# Mutational analysis of a minibinder against a carrier domain-containing protein

The target was a carrier domain-containing protein.

Target sequence: MTAGNRDVHTWLTERVATYLRRSPQDIDTSVPLADYGLDSLTALAITADIEDEFEVTVDDALTWDHPTVDALSEALSGLLGGQPEAARTSEKQA

Starting minibinder sequence: PPLSPAARPRQRLRERYGLVRLFKASPDAPFDEIRREFLRQTSGPEEDREAVFEEFKAWAERQRAA

A model of the two together, with the target as the first chain:
């Protein structure tokens, strides 16, 4: 249930590599998954894996909106933990 | 079909997702059993739903062969 935040990116890379029959080291996480030949049903299988692993509901078009491992990881991290809200416009004291 | 921007087929996307979830729940199930459940769970012209199923079956066969 509780996974470390950086486990999302690693987990995604490993799931994608598994479906593509590649080593995770061979996946460039900034390259569109379609360039690796990922088809739409495999993308949906990854979406189902995400919902099951992290116990969330996501749009079934998630991988079309976020077509790289990097983009998927960012979207998932936002859904799971919210973004750290420490960064804001600088504040001056009056 | 590749992931290129076929973001429009949401109607068939839900049917495909349902099939993927049936497959994940029972990866070794006979395809006739999966087809029966899919048709039972969905509605609309049977010919259209059968076409979606055949696309799924081809994909699922590739998953099992690996």
């Amino acid at each position: 249930m509780t996974a470390g935040n950086r486990d999302v990116h690693t987990w995604l890379t490993e799931r994608v590599a598994t479906y593509l029959r590649r080593s995770p080291q061979d996946i460039d996480t900034s390259v569109p998954l379609a360039d690796y030949g990922l088809d739409s049903l495999t993308a949906l299988a990854i979406t189902a894996d995400i919902e099951d692993e992290f116990e969330v509901t996501v749009d079934d078009a998630l991988t079309w909106d976020h077509p790289t491992v990097d983009a998927l990881s960012e979207a998932l991290s936002g859904l799971l933990g919210g973004q750290p809200e420490a960064a804001r416009t600088s504040e001056k004291q009056a | 079909p590749p992931l290129s921007p076929a973001a429009r087929p949401r109607q068939r996307l839900r049917e495909r997702y349902g099939l993927v979830r049936l497959f994940k729940a029972s990866p070794d199930a006979p395809f006739d059993e999966i087809r029966r459940e899919f048709l039972r769970q969905t509605s609309g012209p049977e010919e259209d739903r059968e076409a979606v199923f055949e696309e799924f079956k081809a994909w699922a066969e590739r998953q099992r062969a690996a």

All structures and binding effects were predicted by computation, and none was measured experimentally.

## 1. P9->R/Y17->K

In binder helix 1, P9 had no stable target contact, while Y17 lay against target L44, T47, A48, E51 and D60 and hydrogen-bonded to E51. In a word, the predicted effect of P9->R/Y17->K was neutral, and the starting design remained the running best.

K17 formed salt bridges with target E51 and D60 and still touched L44, but binder V20 lost L44 and R9 found no partner. The new charge pairing may have offset the lost packing.

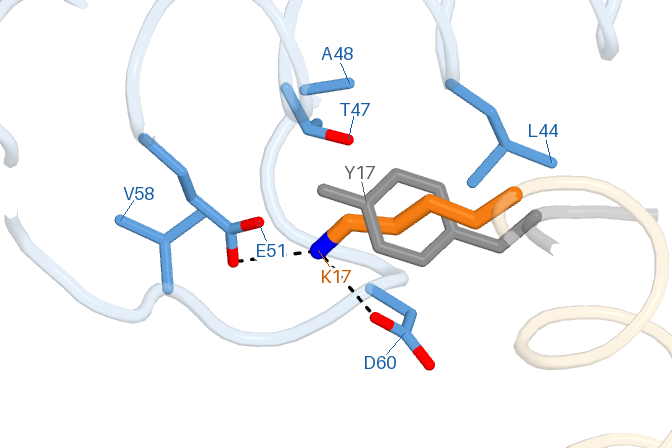
Binder Y17->K, with the old side chain in gray, the new one in orange and target residues, including L44, E51 and D60, in blue. Here and below, any dashes link polar atoms that lie close in one sampled model; a bond that most other predictions lack is treated as absent in the text.

## 2. R10->H/L13->M

Binder R10 formed a salt bridge with target D59, and L13, one turn along helix 1, sat among target L44, D60, A61 and W64. Following R10->H/L13->M, the binder was predicted to bind about as strongly as before, and neither mutation was kept.

H10 lost the salt bridge, M13 only grazed target S40, L44 and W64, and binder Y17 no longer touched D60. These losses did not explain the unchanged outcome.

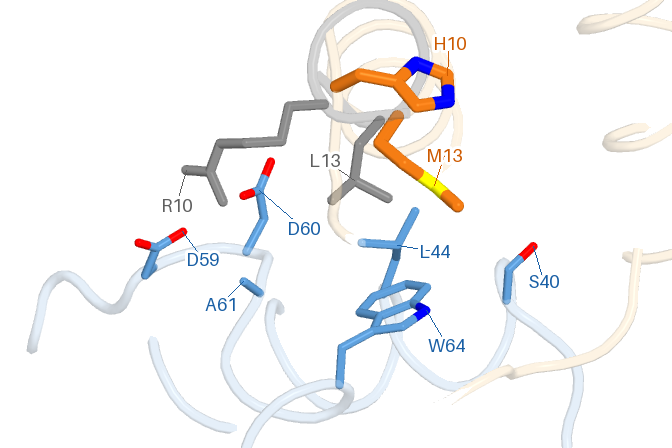
Binder R10->H/L13->M beside target S40, L44, D59 and W64.

## 3. R10->E/R16->P

On binder helix 1, R10 paired with target D59 and R16 rested on target L41. The computed outcome of R10->E/R16->P was no real change in binding, so the running best stood.

E10 had no lasting target contact, P16 touched target L44, and binder Y17 lost D60. The salt bridge to D59 again appeared dispensable, and proline was tolerated despite its tendency to disrupt helices.

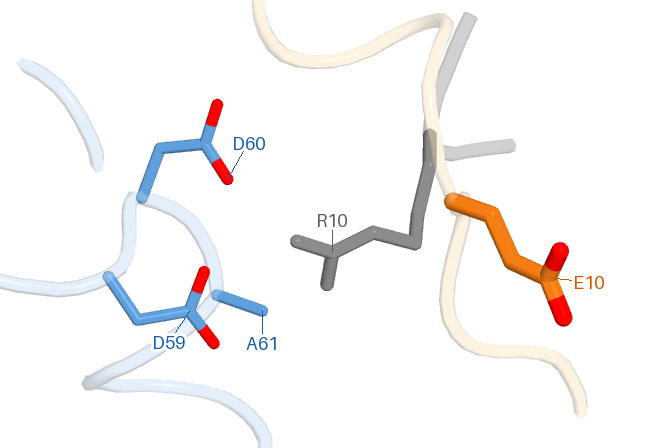
Binder R10->E with target D59, D60 and A61.

## 4. P1->S/Y17->K

Binder P1, in the N-terminal loop, had no regular partner, whereas Y17 covered target L44, T47, A48, E51 and D60. After P1->S/Y17->K, the binder was predicted to bind more tightly, and this variant became the running best.

K17 bridged target E51 and D60 and touched L44, S1 stayed free, and binder V20 lost L44. Lysine plausibly suited its acidic neighbors, but the same contacts had brought no gain in variant 1, so neither mutation could be credited alone.

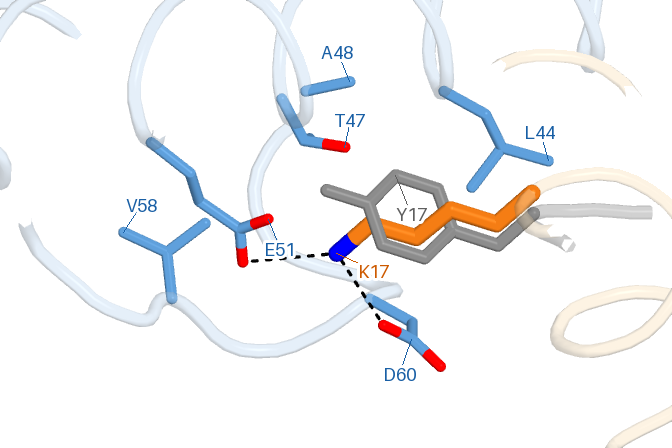
Binder Y17->K among target L44, T47, A48, E51 and D60.

## 5. R14->N/W59->L

Binder R14 in helix 1 only brushed target D60. W59 in binder helix 3 lay over target L41, T42 and A45 and hydrogen-bonded to T42. In short, predicted binding with R14->N/W59->L was far worse, and the variant was discarded.

No reliable bound arrangement emerged. Leucine lacks both the broad ring and the hydrogen-bond donor of tryptophan, making W59->L the likelier cause, although it was not tested alone.

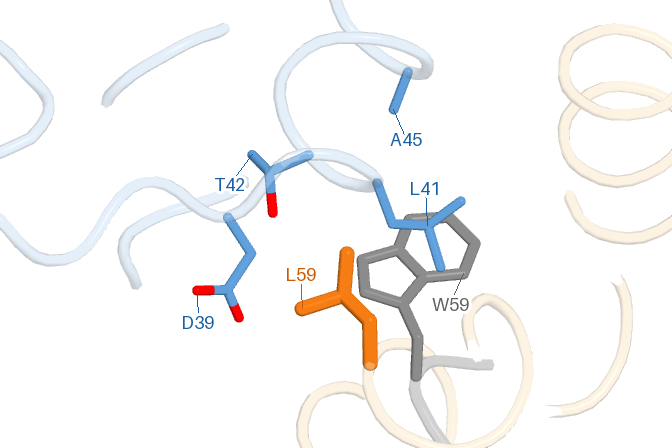
Binder W59->L with target D39, L41, T42 and A45.

## 6. R16->V/K17->M

In binder helix 1, R16 contacted target L41 and L44, while K17 touched L44 and paired with E51 and D60. Following R16->V/K17->M, modelled binding was about as strong as before, and the running best was retained.

V16 kept the contacts of R16, and M17 lay against target L44, T47 and A48. Binder L3 gained target S40 and binder P5 gained A61 and W64, while binder L13 lost A61 and binder K24 lost A48 and D52. Added packing may have compensated for the missing salt bridges.

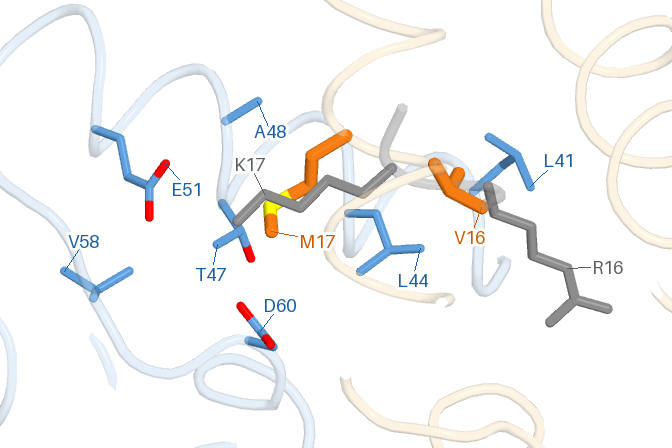
Binder R16->V/K17->M with target L41, L44, T47, A48, E51 and D60.

## 7. L13->M/K24->Y

Binder L13 nestled against target L44, D60, A61 and W64. Farther along helix 1, K24 touched target A48 and formed salt bridges with D49 and D52. The predicted outcome of L13->M/K24->Y was a large loss of binding, and both mutations were dropped.

The binder could not be placed on the target with confidence. Because M13 had been tolerated in variant 2, suspicion fell on replacing the charged K24 with a bulky, neutral ring, though the two backgrounds differed.

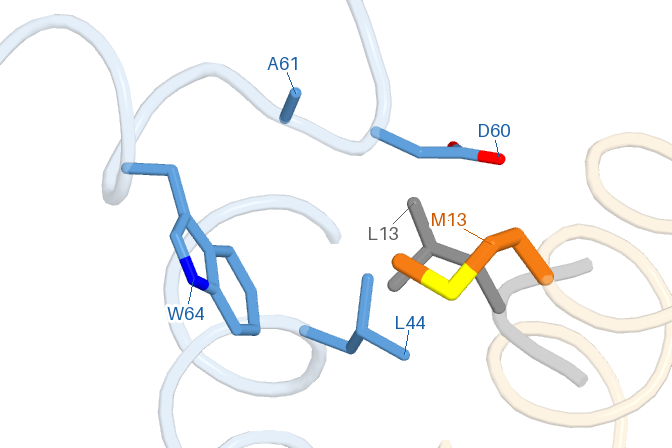
Binder L13->M among target L44, D60, A61 and W64.

## 8. K17->E/R62->V

Binder K17 touched target L44 and paired with E51 and D60. In binder helix 3, R62 formed a salt bridge with target D39 and a hydrogen bond to the backbone of target R21. After K17->E/R62->V, the binder was expected to bind much more loosely, and the variant was set aside.

E17 placed negative charge beside target E51 and D60, and V62 lost contact with the target. Binder L13 also lost A61, and binder K24 its bridge to D52. Repulsion and the missing salt bridges probably both contributed.

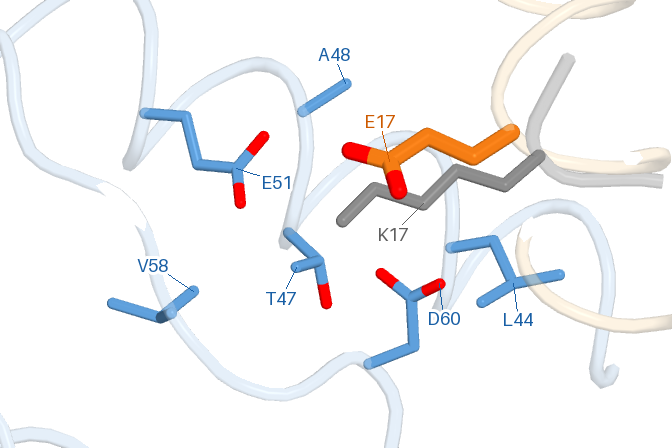
Binder K17->E beside target L44, E51 and D60.

## 9. K17->V/A66->N

Binder K17 reached target L44, E51 and D60, while the binder's C-terminal A66 only skimmed target R21. Put briefly, K17->V/A66->N was far worse for predicted binding and was not carried forward.

V17 touched target L44 and D60 without salt bridges, and N66 leaned on target R21 and hydrogen-bonded to it. The β-branched valine may have fitted helix 1 poorly, but the contacts did not explain so large a loss, and an effect of N66 could not be excluded.

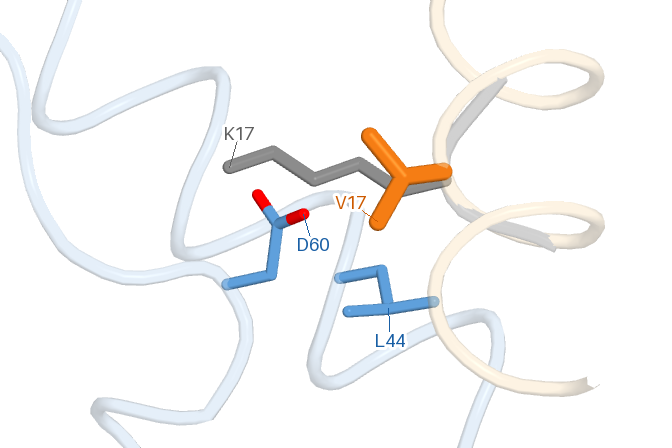
Binder K17->V with target L44 and D60, the old binder superimposed on the new pose.

## 10. R14->F/R21->E

In helix 1, binder R14 made marginal contact with target D60. Binder R21 rested on target A48, hydrogen-bonded to its backbone and formed salt bridges with E51 and D52. Following R14->F/R21->E, the binder was predicted to bind far more weakly, leaving the running best unchanged.

The modelled complex was too uncertain to assign contacts. Repulsion between binder E21 and target E51 and D52 was a plausible cause, although R14 had also been replaced in variant 5 and might have mattered in both.

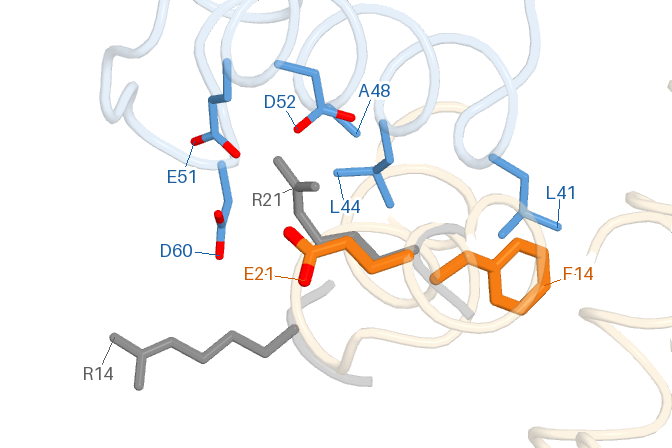
Binder R14->F/R21->E superimposed on the earlier design's pose, with target A48, E51, D52 and D60.

## 11. R8->A/K17->A

Binder R8 in helix 1 grazed target W64, and binder K17 contacted target L44 while bridging E51 and D60. The computed outcome of R8->A/K17->A was essentially unchanged binding, and the variant was not adopted.

A8 had no stable contact, and A17 touched target L44 and D60. Binder V20 regained L44, and binder R21 exchanged its bridge to target D52 for one to D60. Neighboring residues thus appeared able to compensate for a small side chain at position 17.

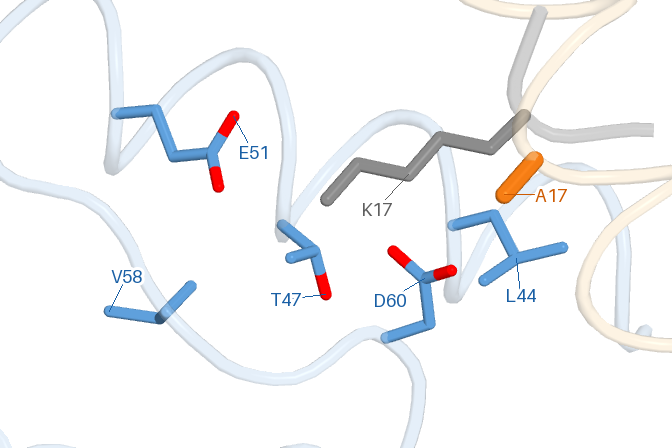
Binder K17->A with target L44, T47, E51 and D60.

## 12. L13->I/E55->I

Binder L13 contacted target L44, D60, A61 and W64, and E55 in binder helix 3 lay against target L41. After L13->I/E55->I, the binder was predicted to bind more loosely, and neither mutation was kept.

I13 retained target L44 and D60 but lost A61 and W64, while I55 scarcely reached L41. Branching close to the backbone may have made isoleucine a poorer fit at either site.

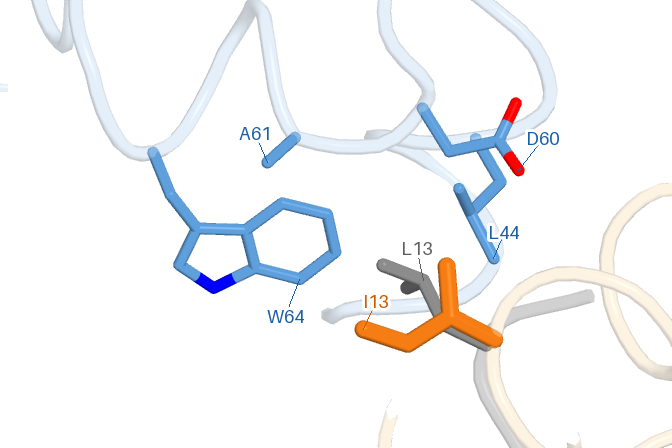
Binder L13->I among target L44, D60, A61 and W64.

## 13. G18->I/D28->H

Neither G18 in binder helix 1 nor D28 in the following loop contacted the target consistently. In a word, predicted binding with G18->I/D28->H was better, and this variant became the running best.

Neither new residue engaged the target, although binder K17 gained contact with target A48. Replacing glycine may have steadied the helix, and removing an aspartate may have suited the acidic target surface, but these possibilities were not separated.

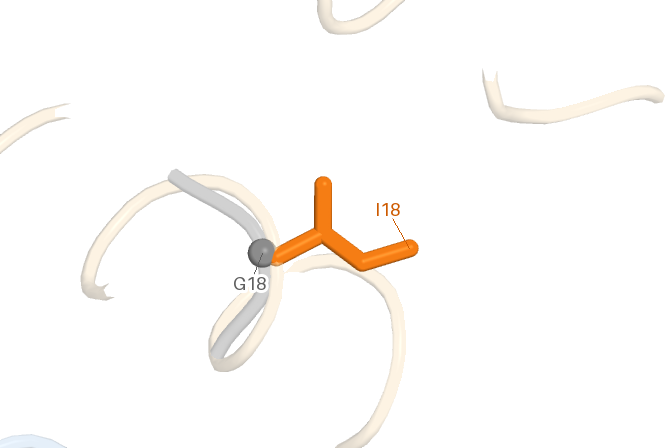
Binder G18->I, with no target residue near enough to be drawn.

## 14. R10->A/K17->M

Binder R10 now only brushed target A61 and D65. Binder K17 lay against target L44 and A48, hydrogen-bonded to T47 and bridged E51 and D60. Following R10->A/K17->M, the binder was expected to bind about as strongly as before, so the running best stood.

A10 had no lasting contact, and M17 spread over target L44, T47, A48 and D60. As in variant 6, a flexible nonpolar chain seemed able to substitute for the charged lysine.

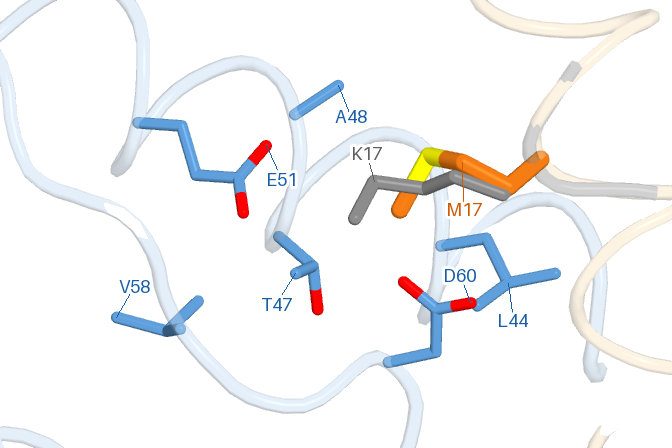
Binder K17->M with target L44, T47, A48, E51 and D60.

## 15. P9->R/F38->W

Binder P9 in helix 1 lightly touched target W64, and F38 in binder helix 2 had no stable target contact. The predicted outcome of P9->R/F38->W was a gain in binding, and the variant became the running best.

Neither R9 nor W38 engaged the target consistently, so direct contacts did not explain the gain. Added positive charge or altered packing within the binder may have contributed, although P9->R had also been part of the neutral variant 1.

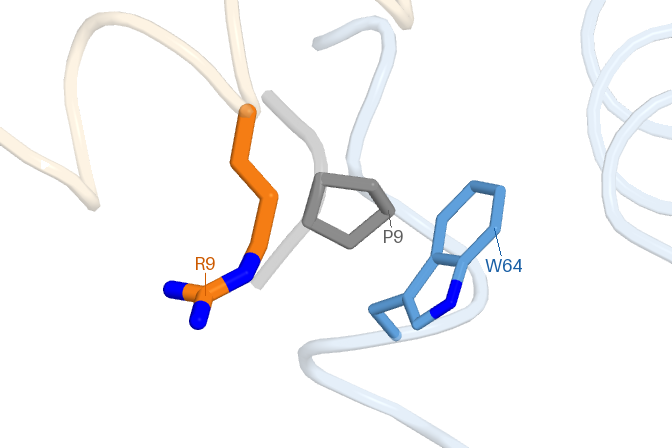
Binder P9->R with target W64.

## 16. E55->Q/F56->Y

In binder helix 3, E55 rested on target L41, which binder F56 only grazed. After E55->Q/F56->Y, the binder was predicted to bind much more loosely, and the variant was discarded.

Q55 and Y56 each made only faint contact with target L41. Weaker packing from position 55 echoed variant 12 but hardly explained the size of the loss. The removed charge or added hydroxyl might have disturbed the binder's own structure.

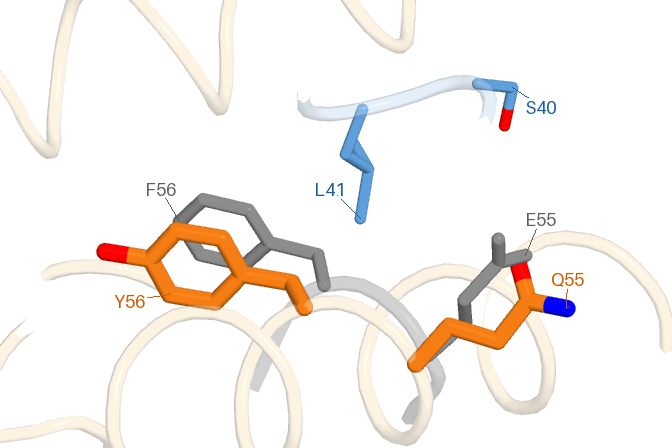
Binder E55->Q/F56->Y beside target S40 and L41.

## 17. L13->Y/R62->A

Binder L13 sat among target L44, D60, A61 and W64, and binder R62 paired with target D39. In short, L13->Y/R62->A was far worse for predicted binding, and the running best was retained.

Y13 touched only target L44 and D60, A62 lost the salt bridge, and binder K17 lost its hydrogen bond to target T47. A poor fit of the larger ring, the missing arginine, or both could have been responsible.

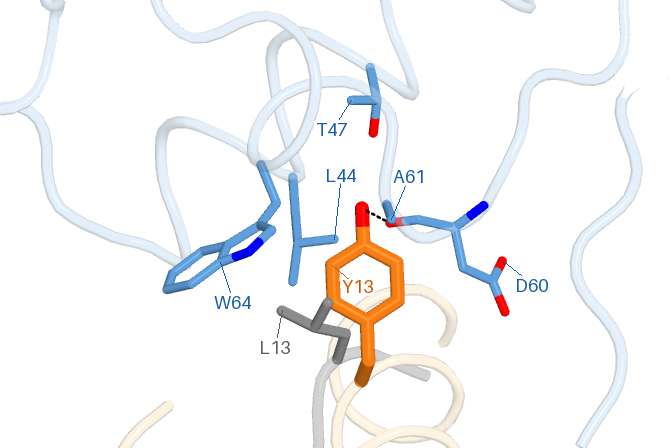
Binder L13->Y with target L44, T47, D60, A61 and W64.

## Final design

Variant 15 was the best design overall, with a confidently modelled interface and far better predicted binding than the starting design. It carried P1->S/P9->R/Y17->K/G18->I/D28->H/F38->W.

Final sequence: SPLSPAARRRQRLRERKILVRLFKASPHAPFDEIRREWLRQTSGPEEDREAVFEEFKAWAERQRAA

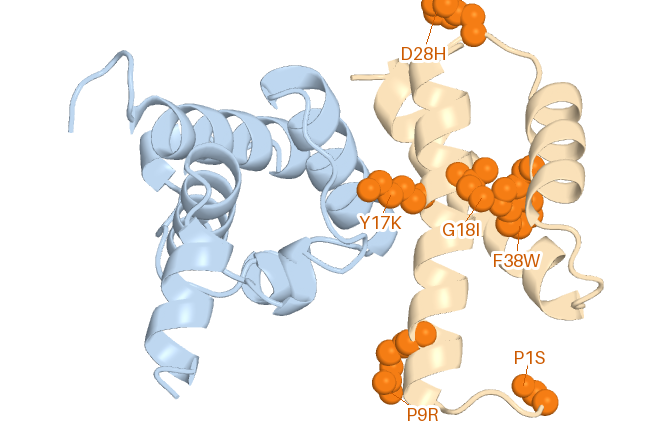
The final complex, with the target in pale blue, the binder in pale orange and side chains that differ from the start as orange spheres.

## What the target wants from a binder

The predictions favored nonpolar packing on target L41, L44 and A45, bordered by positive side chains facing the target's acidic residues. On binder helix 1, this meant leucine at 13 reaching target L44, A61 and W64, valine at 20 over L44 and A45, and long basic residues at 21 and 24 for target D49, E51 and D52. On binder helix 3, it meant glutamate at 55 against target L41, tryptophan at 59 to cover L41 and A45 and hydrogen-bond to T42, and arginine at 62 for target D39.

Binder positions 10 and 16 were permissive. Lysine at 17 paired with target E51 and D60, but variants with methionine or alanine there did about as well. Among the retained mutations, only Y17->K lay in the final interface, so positions outside it also appeared worth varying.

The predictions disfavored variants with glutamate at binder position 17 or 21, valine at 17, isoleucine or tyrosine at 13, or replacements of R14, K24, E55, F56, W59 or R62. Because mutations were always made in pairs, each of these single-position preferences remained an inference.